# Design review: a nanobody against a DUF2000 domain-containing protein

Target, a DUF2000 domain-containing protein from Alphaproteobacteria: MPDTTADKPTILIRDDLPTGVKANIGAVLGMSLGHLRPGFIGPDIKDAEGTRFPGITTMPIPVLGVSAERMGQVFEAAGDLPIRVPFTRTALEAKDYTAYQSRVGSESRHEILGLLLCGPRKAVSRLCGHLPLLR

Starting nanobody: QVQLVESGGGLVQAEGSLRLSCLVSGDISDFLIIGWYRQAPGKQREFVARIKFTGSIKYADSVRGRFTISKDNSKKTLYLQMGSLQPEDTAVYYCRLIALEEYWGQGTQVTVSS

Predicted complex (target, then binder):
């Protein structure tokens, strides 16, 4: 039986992108993770003076760098994970979500720039445990 | 590094059967995807069947129910059992492995006569 208590999130980002694009992709995929796994968000807390710190993730979310070719391979291999969210060149370039929907609906091949994976620790490790942290 | 060698192709009559083999010269235990593709004359290479490291198996719609993919880790061999063969199955069949890198074999010809 899979051990869902060991589910691990990981974000993969193409290492050949400008820093601001990398950061944006990470933020966008983090939003998807928060929606798909709201239980990862911890409770609100207060500091010693009562200032409220709204909850953030309770799970570490490694962000790994990957080549264009390997990203495609990992995406293909990861299709059985409970969470596999790609961020494509189409998503980056579309002027709005409606344009994004239309273009994706007419495409069968995608250039993947970022990838959110979440699932059993062993599966995630097999897919991307050898990849370095994003630089 | 890793080499893939296909065998078992040949000429067979329609409704006949063949078993293709793909011998892997390397460790197959760390694969992510291993499978079969084919290319008919004048057409693009197309997916036939694959096994993922999770054990998940997928077939192209055109071969579902007629072909069976399997592997034997001890023999480092991937198989494709092809049954109810039709002339449309005529193609060069290629073994594909994704592990640390992507590897392809040289292909084996399958010809199905009417």
């Amino acid at each position: 039986m899979p051990d869902t208590t060991a589910d691990k999130p990981t974000i993969l980002i193409r290492d050949d992108l400008p820093t601001g694009v990398k950061a944006n992709i990470g933020a966008v995929l983090g939003m998807s993770l928060g929606h798909l796994r709201p239980g990862f968000i911890g409770p609100d807390i207060k500091d010693a003076e009562g200032t409220r710190f709204p909850g953030i993730t309770t799970m570490p979310i490694p962000v790994l760098g990957v080549s264009a070719e390997r990203m495609g391979q990992v995406f293909e291999a990861a299709g059985d994970l409970p969470i596999r969210v790609p961020f494509t060149r189409t998503a980056l370039e579309a002027k709005d979500y409606t344009a994004y929907q239309s273009r994706v609906g007419s495409e069968s091949r995608h250039e993947i720039l970022g990838l959110l994976l979440c699932g059993p620790r062993k599966a995630v490790s097999r897919l991307c445990g050898h990849l370095p942290l994003l630089r | 590094q890793v080499q893939l060698v296909e065998s078992g192709g040949g000429l067979v009559q329609a409704e006949g059967s063949l078993r293709l083999s793909c011998l892997v010269s390397g460790d197959i235990s760390d694969f992510l995807i291993i499978g079969w593709y084919r290319q008919a004359p004048g057409k693009q290479r197309e997916f036939v069947a694959r096994i993922k490291f999770t054990g998940s198996i997928k077939y192209a719609d055109s071969v579902r129910g007629r072909f069976t993919i399997s592997k034997d880790n001890s023999k480092k061999t991937l198989y494709l059992q092809m049954g109810s063969l039709q002339p449309e199955d005529t193609a060069v069949y290629y073994c594909r492995l994704i592990a640390l890198e992507e590897y392809w074999g040289q292909g084996t010809q399958v010809t199905v006569s009417s």

The site is mostly helical and draws on two stretches of the target. One carries Glu69, Arg70, Gln73, Glu76 and Ala77, with Asp80 in the loop that follows. The other carries Ala123, Arg126 and Leu127, followed by the loop residue His130. The binder's CDR1 and CDR2 loops span both stretches, while CDR3 lies mainly along the first.

Both chains are numbered sequentially, without an antibody numbering scheme. All structures and binding outcomes here are computed, and none comes from an experiment. Each candidate changes the binder and is compared with the reference, the best design up to that point.

## Polar contacts and the central packing surface

If the binder takes on Thr54→Lys, its engagement with the target will likely be impaired. In CDR2, Thr54 rests against target Asp80 and hydrogen bonds to it. Lysine offers a complementary charge, yet the candidate cannot be placed reliably on the target. A short hydroxyl side chain may suit this close contact better than a long, flexible amine.

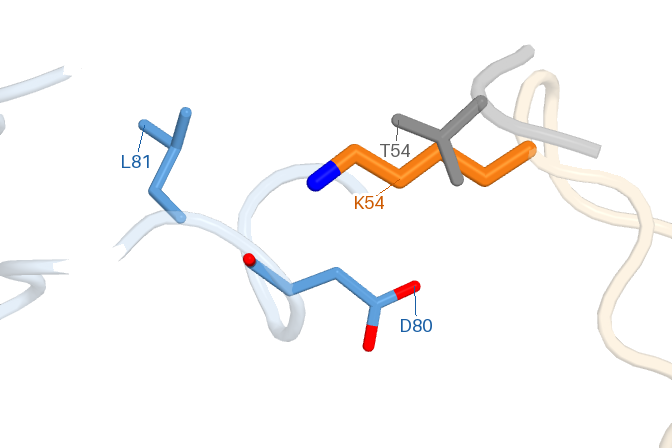
Thr54→Lys is shown with the old side chain in gray, the new one in orange, and target Asp80 and Leu81 in blue. Each close-up shows one of several predicted models, with close polar atoms joined by dashes; the text counts only contacts that most of the models share.

Summary for Arg96→Leu: a predicted setback. Arg96 in CDR3 forms a salt bridge with target Glu76, which leucine has no charge to maintain. That loss is a plausible cause, although the candidate's own contacts are uncertain.

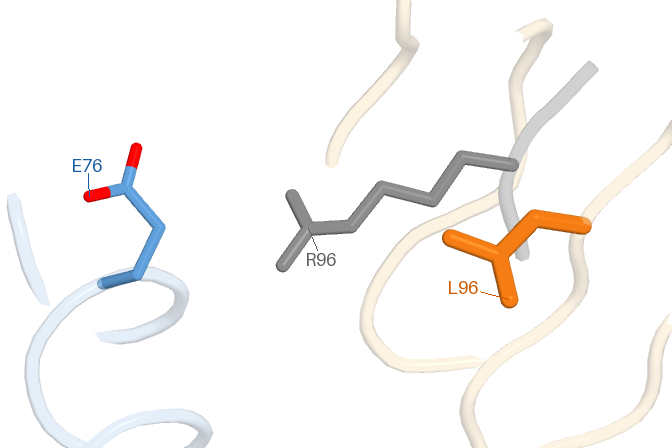
Arg96→Leu is shown beside target Glu76.

Bearing the Phe53→Arg substitution, the binder is predicted to bind less strongly. Phe53 in CDR2 lies against target Ala123, Arg126 and Leu127, whereas the arginine version has no dependable binding geometry. A positive charge probably sits poorly among two nonpolar side chains and another arginine.

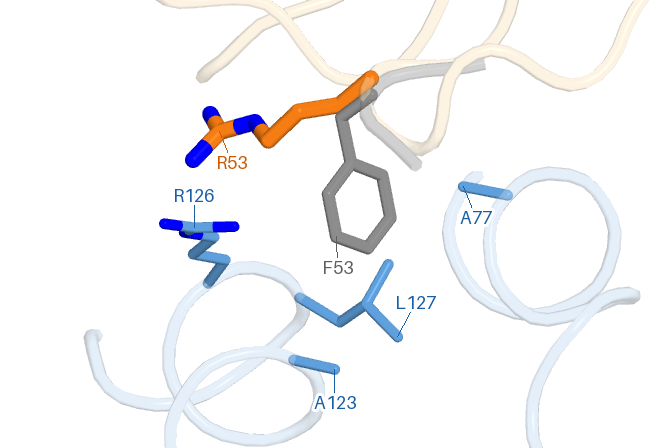
Phe53→Arg is shown with target Ala77, Ala123, Arg126 and Leu127.

For Phe31→Trp/Leu32→Trp, binding is expected to fall. In CDR1, Phe31 makes a backbone hydrogen bond to target Arg126, and Leu32 nestles among target Ala77, Arg126 and Leu127. The candidate's placement is unclear. Two bulky rings may crowd the interface, but neither change is tested alone here.

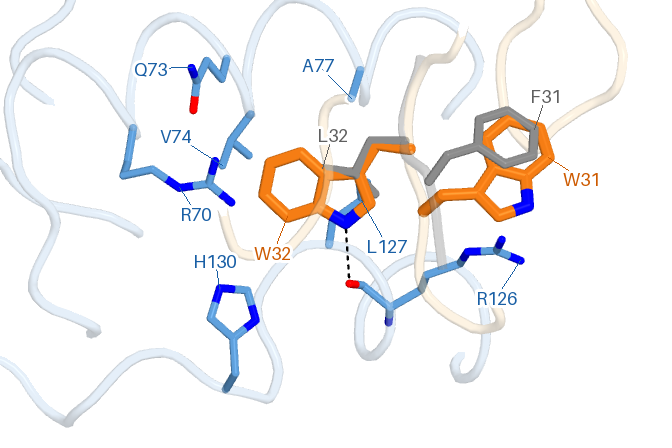
Phe31→Trp/Leu32→Trp is shown among target residues including Gln73, Ala77, Arg126, Leu127 and His130.

If the binder takes on Phe31→Ser/Ile98→Val, its engagement will likely be enhanced. Ser31 keeps the backbone hydrogen bond to target Arg126, and Val98 in CDR3 touches target Gln73 as isoleucine does. These unchanged contacts do not explain the gain, and neither change can take sole credit. Both enter the new reference.

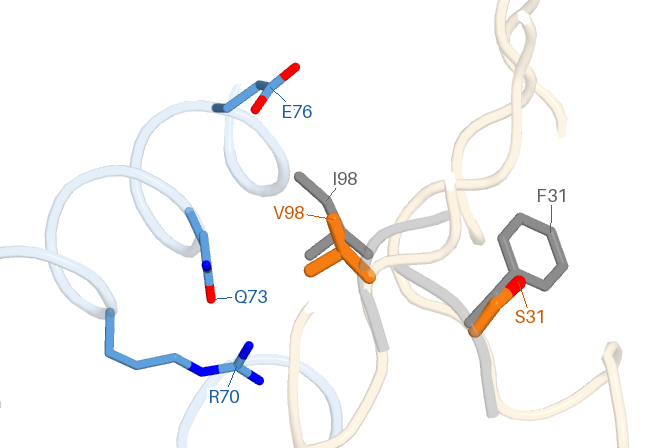
Phe31→Ser/Ile98→Val is shown with target Arg70, Gln73 and Glu76.

## The helix faces around target Leu127 and Glu76

Summary for Phe53→Leu: a large predicted setback. The reference's ring meets target Ala123, Arg126 and Leu127, but no trustworthy arrangement emerges with leucine. Since leucine is also nonpolar, the size or flat shape of phenylalanine seems to matter.

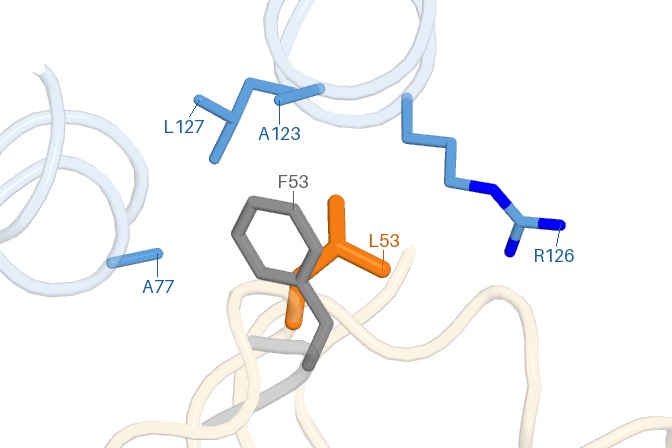
Phe53→Leu is shown against target Ala77, Ala123, Arg126 and Leu127.

Bearing Arg96→His, the binder is predicted to hold the target less strongly. Histidine is shorter than arginine and mostly uncharged at neutral pH, so it is probably a poor salt bridge partner for target Glu76. Where this candidate sits remains uncertain.

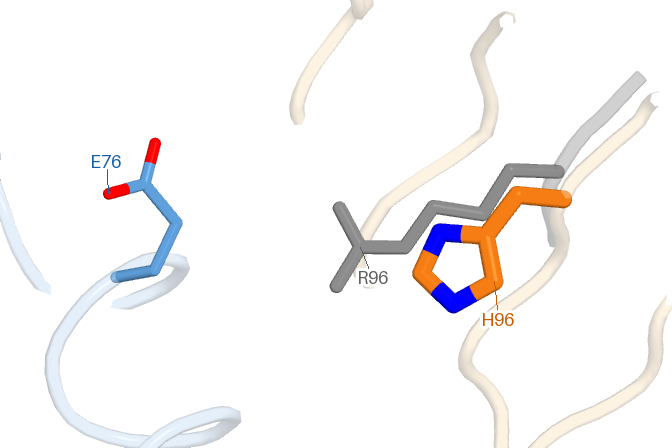
Arg96→His is shown next to target Glu76.

For Arg96→Gln, binding is expected to fall sharply. Glutamine can donate hydrogen bonds but cannot reproduce the charge pairing with target Glu76, and the modelled complex is unreliable. Polarity alone appears insufficient.

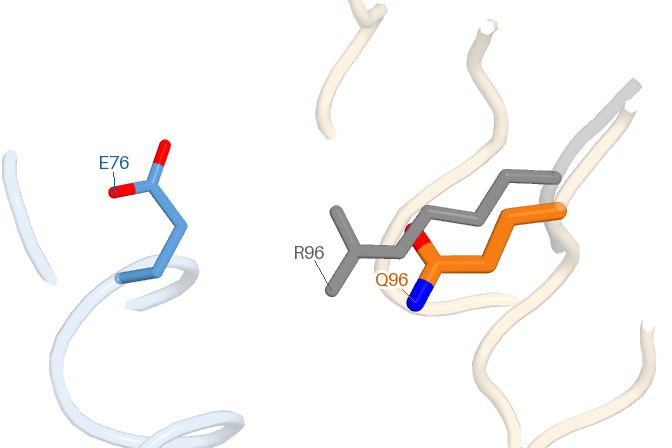
Arg96→Gln is shown with target Glu76.

If the binder takes on Arg96→Leu, now alongside Ser31 and Val98, its engagement will likely be severely impaired. The salt bridge to target Glu76 again becomes impossible, and no clear binding mode takes its place. The preference for arginine holds in both backgrounds.

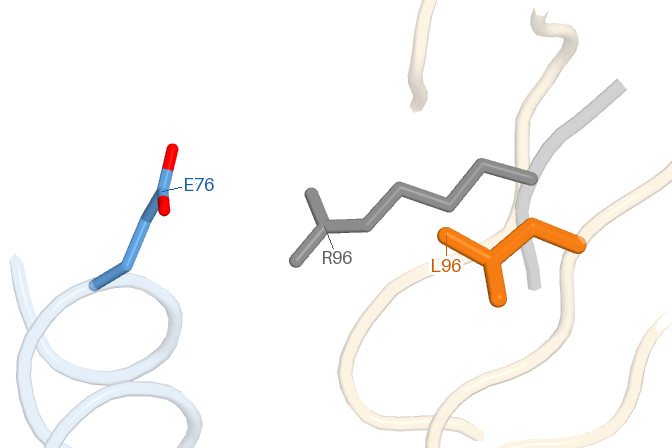
Arg96→Leu is shown near target Glu76.

Summary for Phe53→Arg on the current reference: a large predicted setback. The aromatic contact with target Ala123, Arg126 and Leu127 is removed, leaving the binder's position in doubt. As before, a flexible, charged side chain seems a poor substitute for the ring.

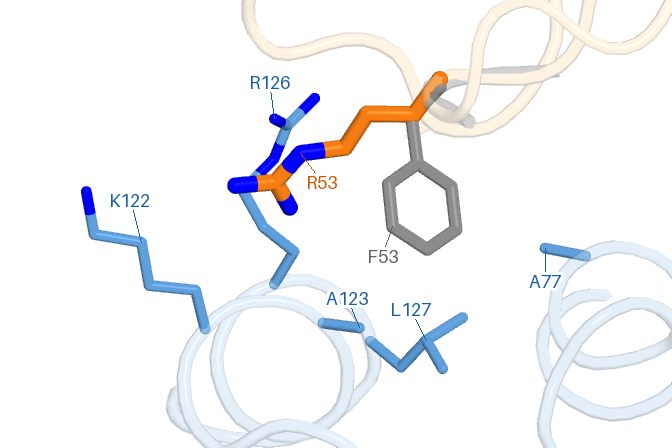
Phe53→Arg is laid onto the reference pose beside target Lys122, Ala123, Arg126 and Leu127.

Bearing Ile33→Pro, the binder is predicted to bind far less strongly. Ile33 in CDR1 presses against target Glu76 and Ala77. Proline restricts the backbone and lacks an amide hydrogen, so it may distort the loop as well as reduce packing. Its actual contacts cannot be assigned.

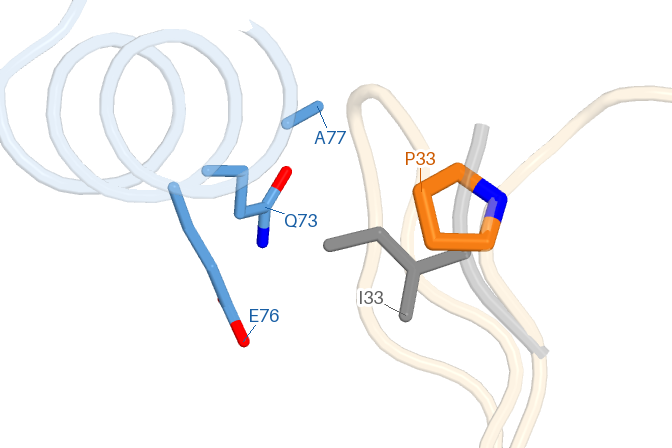
Ile33→Pro is laid onto the reference pose with target Gln73, Glu76 and Ala77.

## Target His130 and the neighboring helices

For Leu100→Arg, binding is expected to rise. Leu100 in CDR3 leans on target His130, and arginine keeps that contact while adding a hydrogen bond to the same residue. A long side chain with a polar tip can do both jobs, which may explain the gain. Arg100 joins the reference.

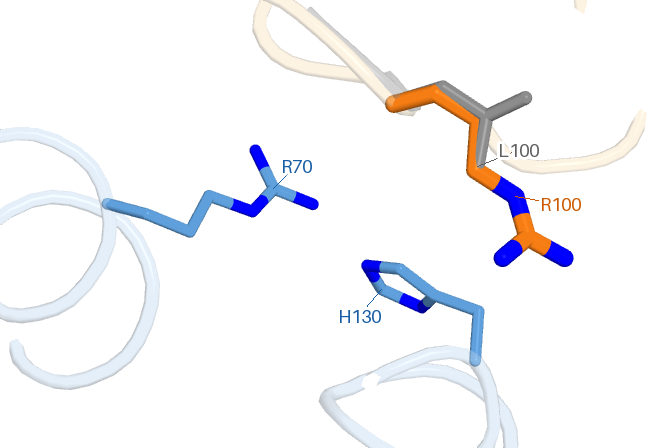
Leu100→Arg is shown with target Arg70 and His130.

If the binder takes on Ser29→Leu/Phe53→Asp, its engagement will likely be greatly impaired. Ser29 in CDR1 only grazes target Arg126, while Phe53 covers target Ala123, Arg126 and Leu127. The candidate has no well-defined fit. The earlier single changes make loss of the ring the likelier cause, though Leu29 may contribute.

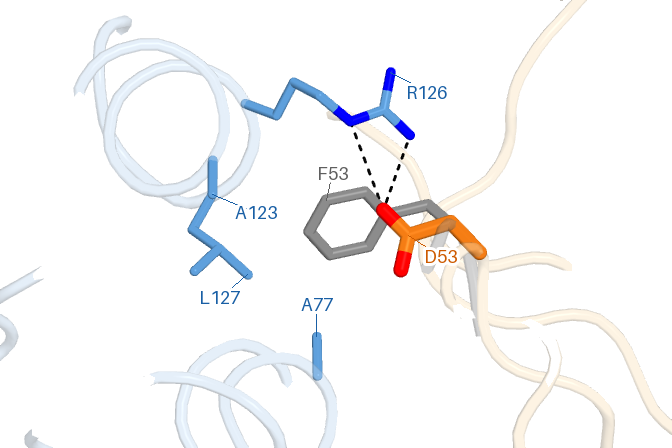
Phe53→Asp is shown with target Ala77, Ala123, Arg126 and Leu127.

Summary for Phe53→Glu/Arg96→Tyr: a large predicted setback. The pair puts a charge where the ring meets target Ala123 and Leu127, and removes the charge that complements target Glu76. Either change could be responsible, and the complex is too uncertain to show new contacts.

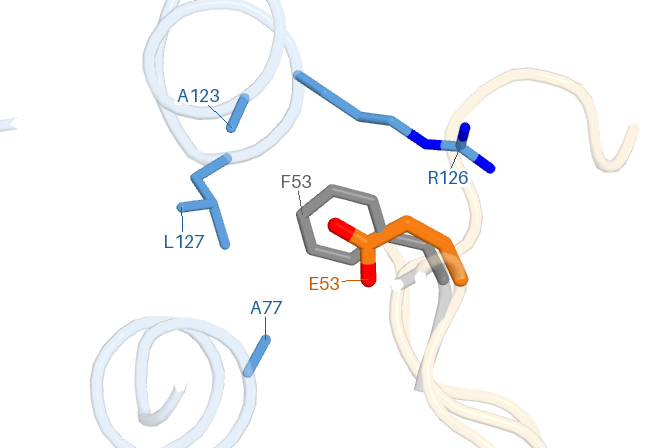
Phe53→Glu is laid onto the reference pose with target Ala77, Ala123, Arg126 and Leu127.

## Backbone hydrogen bonds at target Glu76 and Arg126

Bearing Lys52→Leu, the binder is predicted to bind more strongly. Lys52 in CDR2 hydrogen bonds to the backbone of target Glu76 and touches target Ala77. Leucine gives up the bond and keeps the nonpolar contact. Possibly that bond does not repay the cost of drawing a charged amine partly out of water. Leu52 is carried forward.

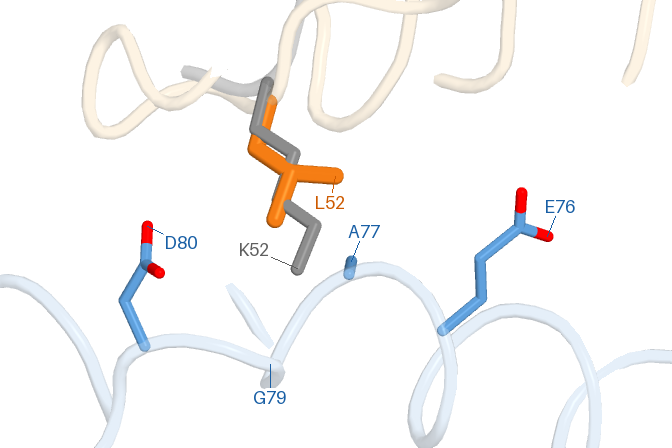
Lys52→Leu is shown with target Glu76, Ala77, Gly79 and Asp80.

For Ser31→Trp, binding is expected to rise. Trp31 retains the backbone hydrogen bond to target Arg126, while binder Ser29 loses its own backbone bond to that residue, so the contacts leave the gain unexplained. The result points toward Trp32 as the difficulty in the earlier tryptophan pair, although the backgrounds differ. Trp31 is kept.

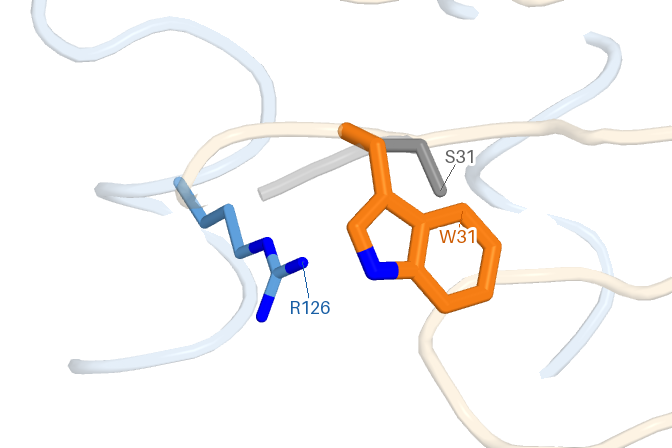
Ser31→Trp is shown beside target Arg126.

## The whole interface

The best design carries Phe31→Trp/Lys52→Leu/Ile98→Val/Leu100→Arg. It is predicted to bind far better than the starting nanobody, and its interface is modelled with confidence.

Final sequence: QVQLVESGGGLVQAEGSLRLSCLVSGDISDWLIIGWYRQAPGKQREFVARILFTGSIKYADSVRGRFTISKDNSKKTLYLQMGSLQPEDTAVYYCRLVAREEYWGQGTQVTVSS

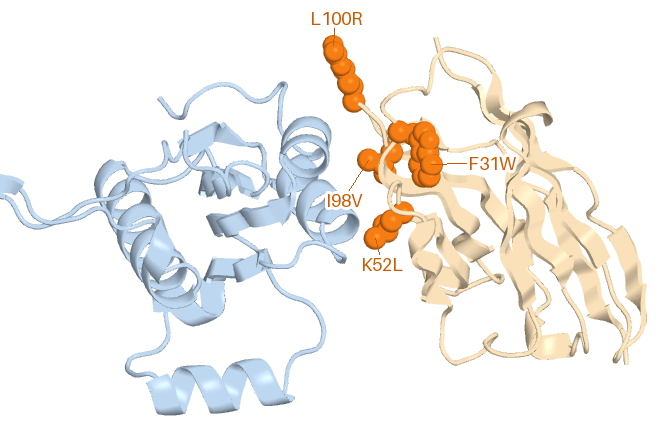
The final complex shows the target in pale blue, the binder in pale orange, and the side chains that differ from the start as orange spheres.

The predictions favor a binder built on two anchors: the Phe53 ring against target Ala123, Arg126 and Leu127, and the long, positive Arg96 paired with target Glu76. Around them, aliphatic binder residues Leu32, Ile33 and Leu52 gather on target Ala77, while the small, polar Thr54 and Ser56 hydrogen bond to target Asp80.

In CDR3, the favored design has Val98 against target Gln73, though valine is never tested alone, and a backbone hydrogen bond from Ala99 to target Arg70. Arg100 is preferred to leucine beside target His130, but only its packing persists in the final model. Binder Glu102 remains near the like-charged target Glu69, an untested mismatch. In CDR1, position 31 bonds through its backbone and accommodates very different side chains, with tryptophan favored over serine.

The predictions argue against replacing either anchor, even with leucine at 53 or histidine at 96. They also disfavor lysine at binder position 54, proline at 33 and, less certainly, tryptophan at 32.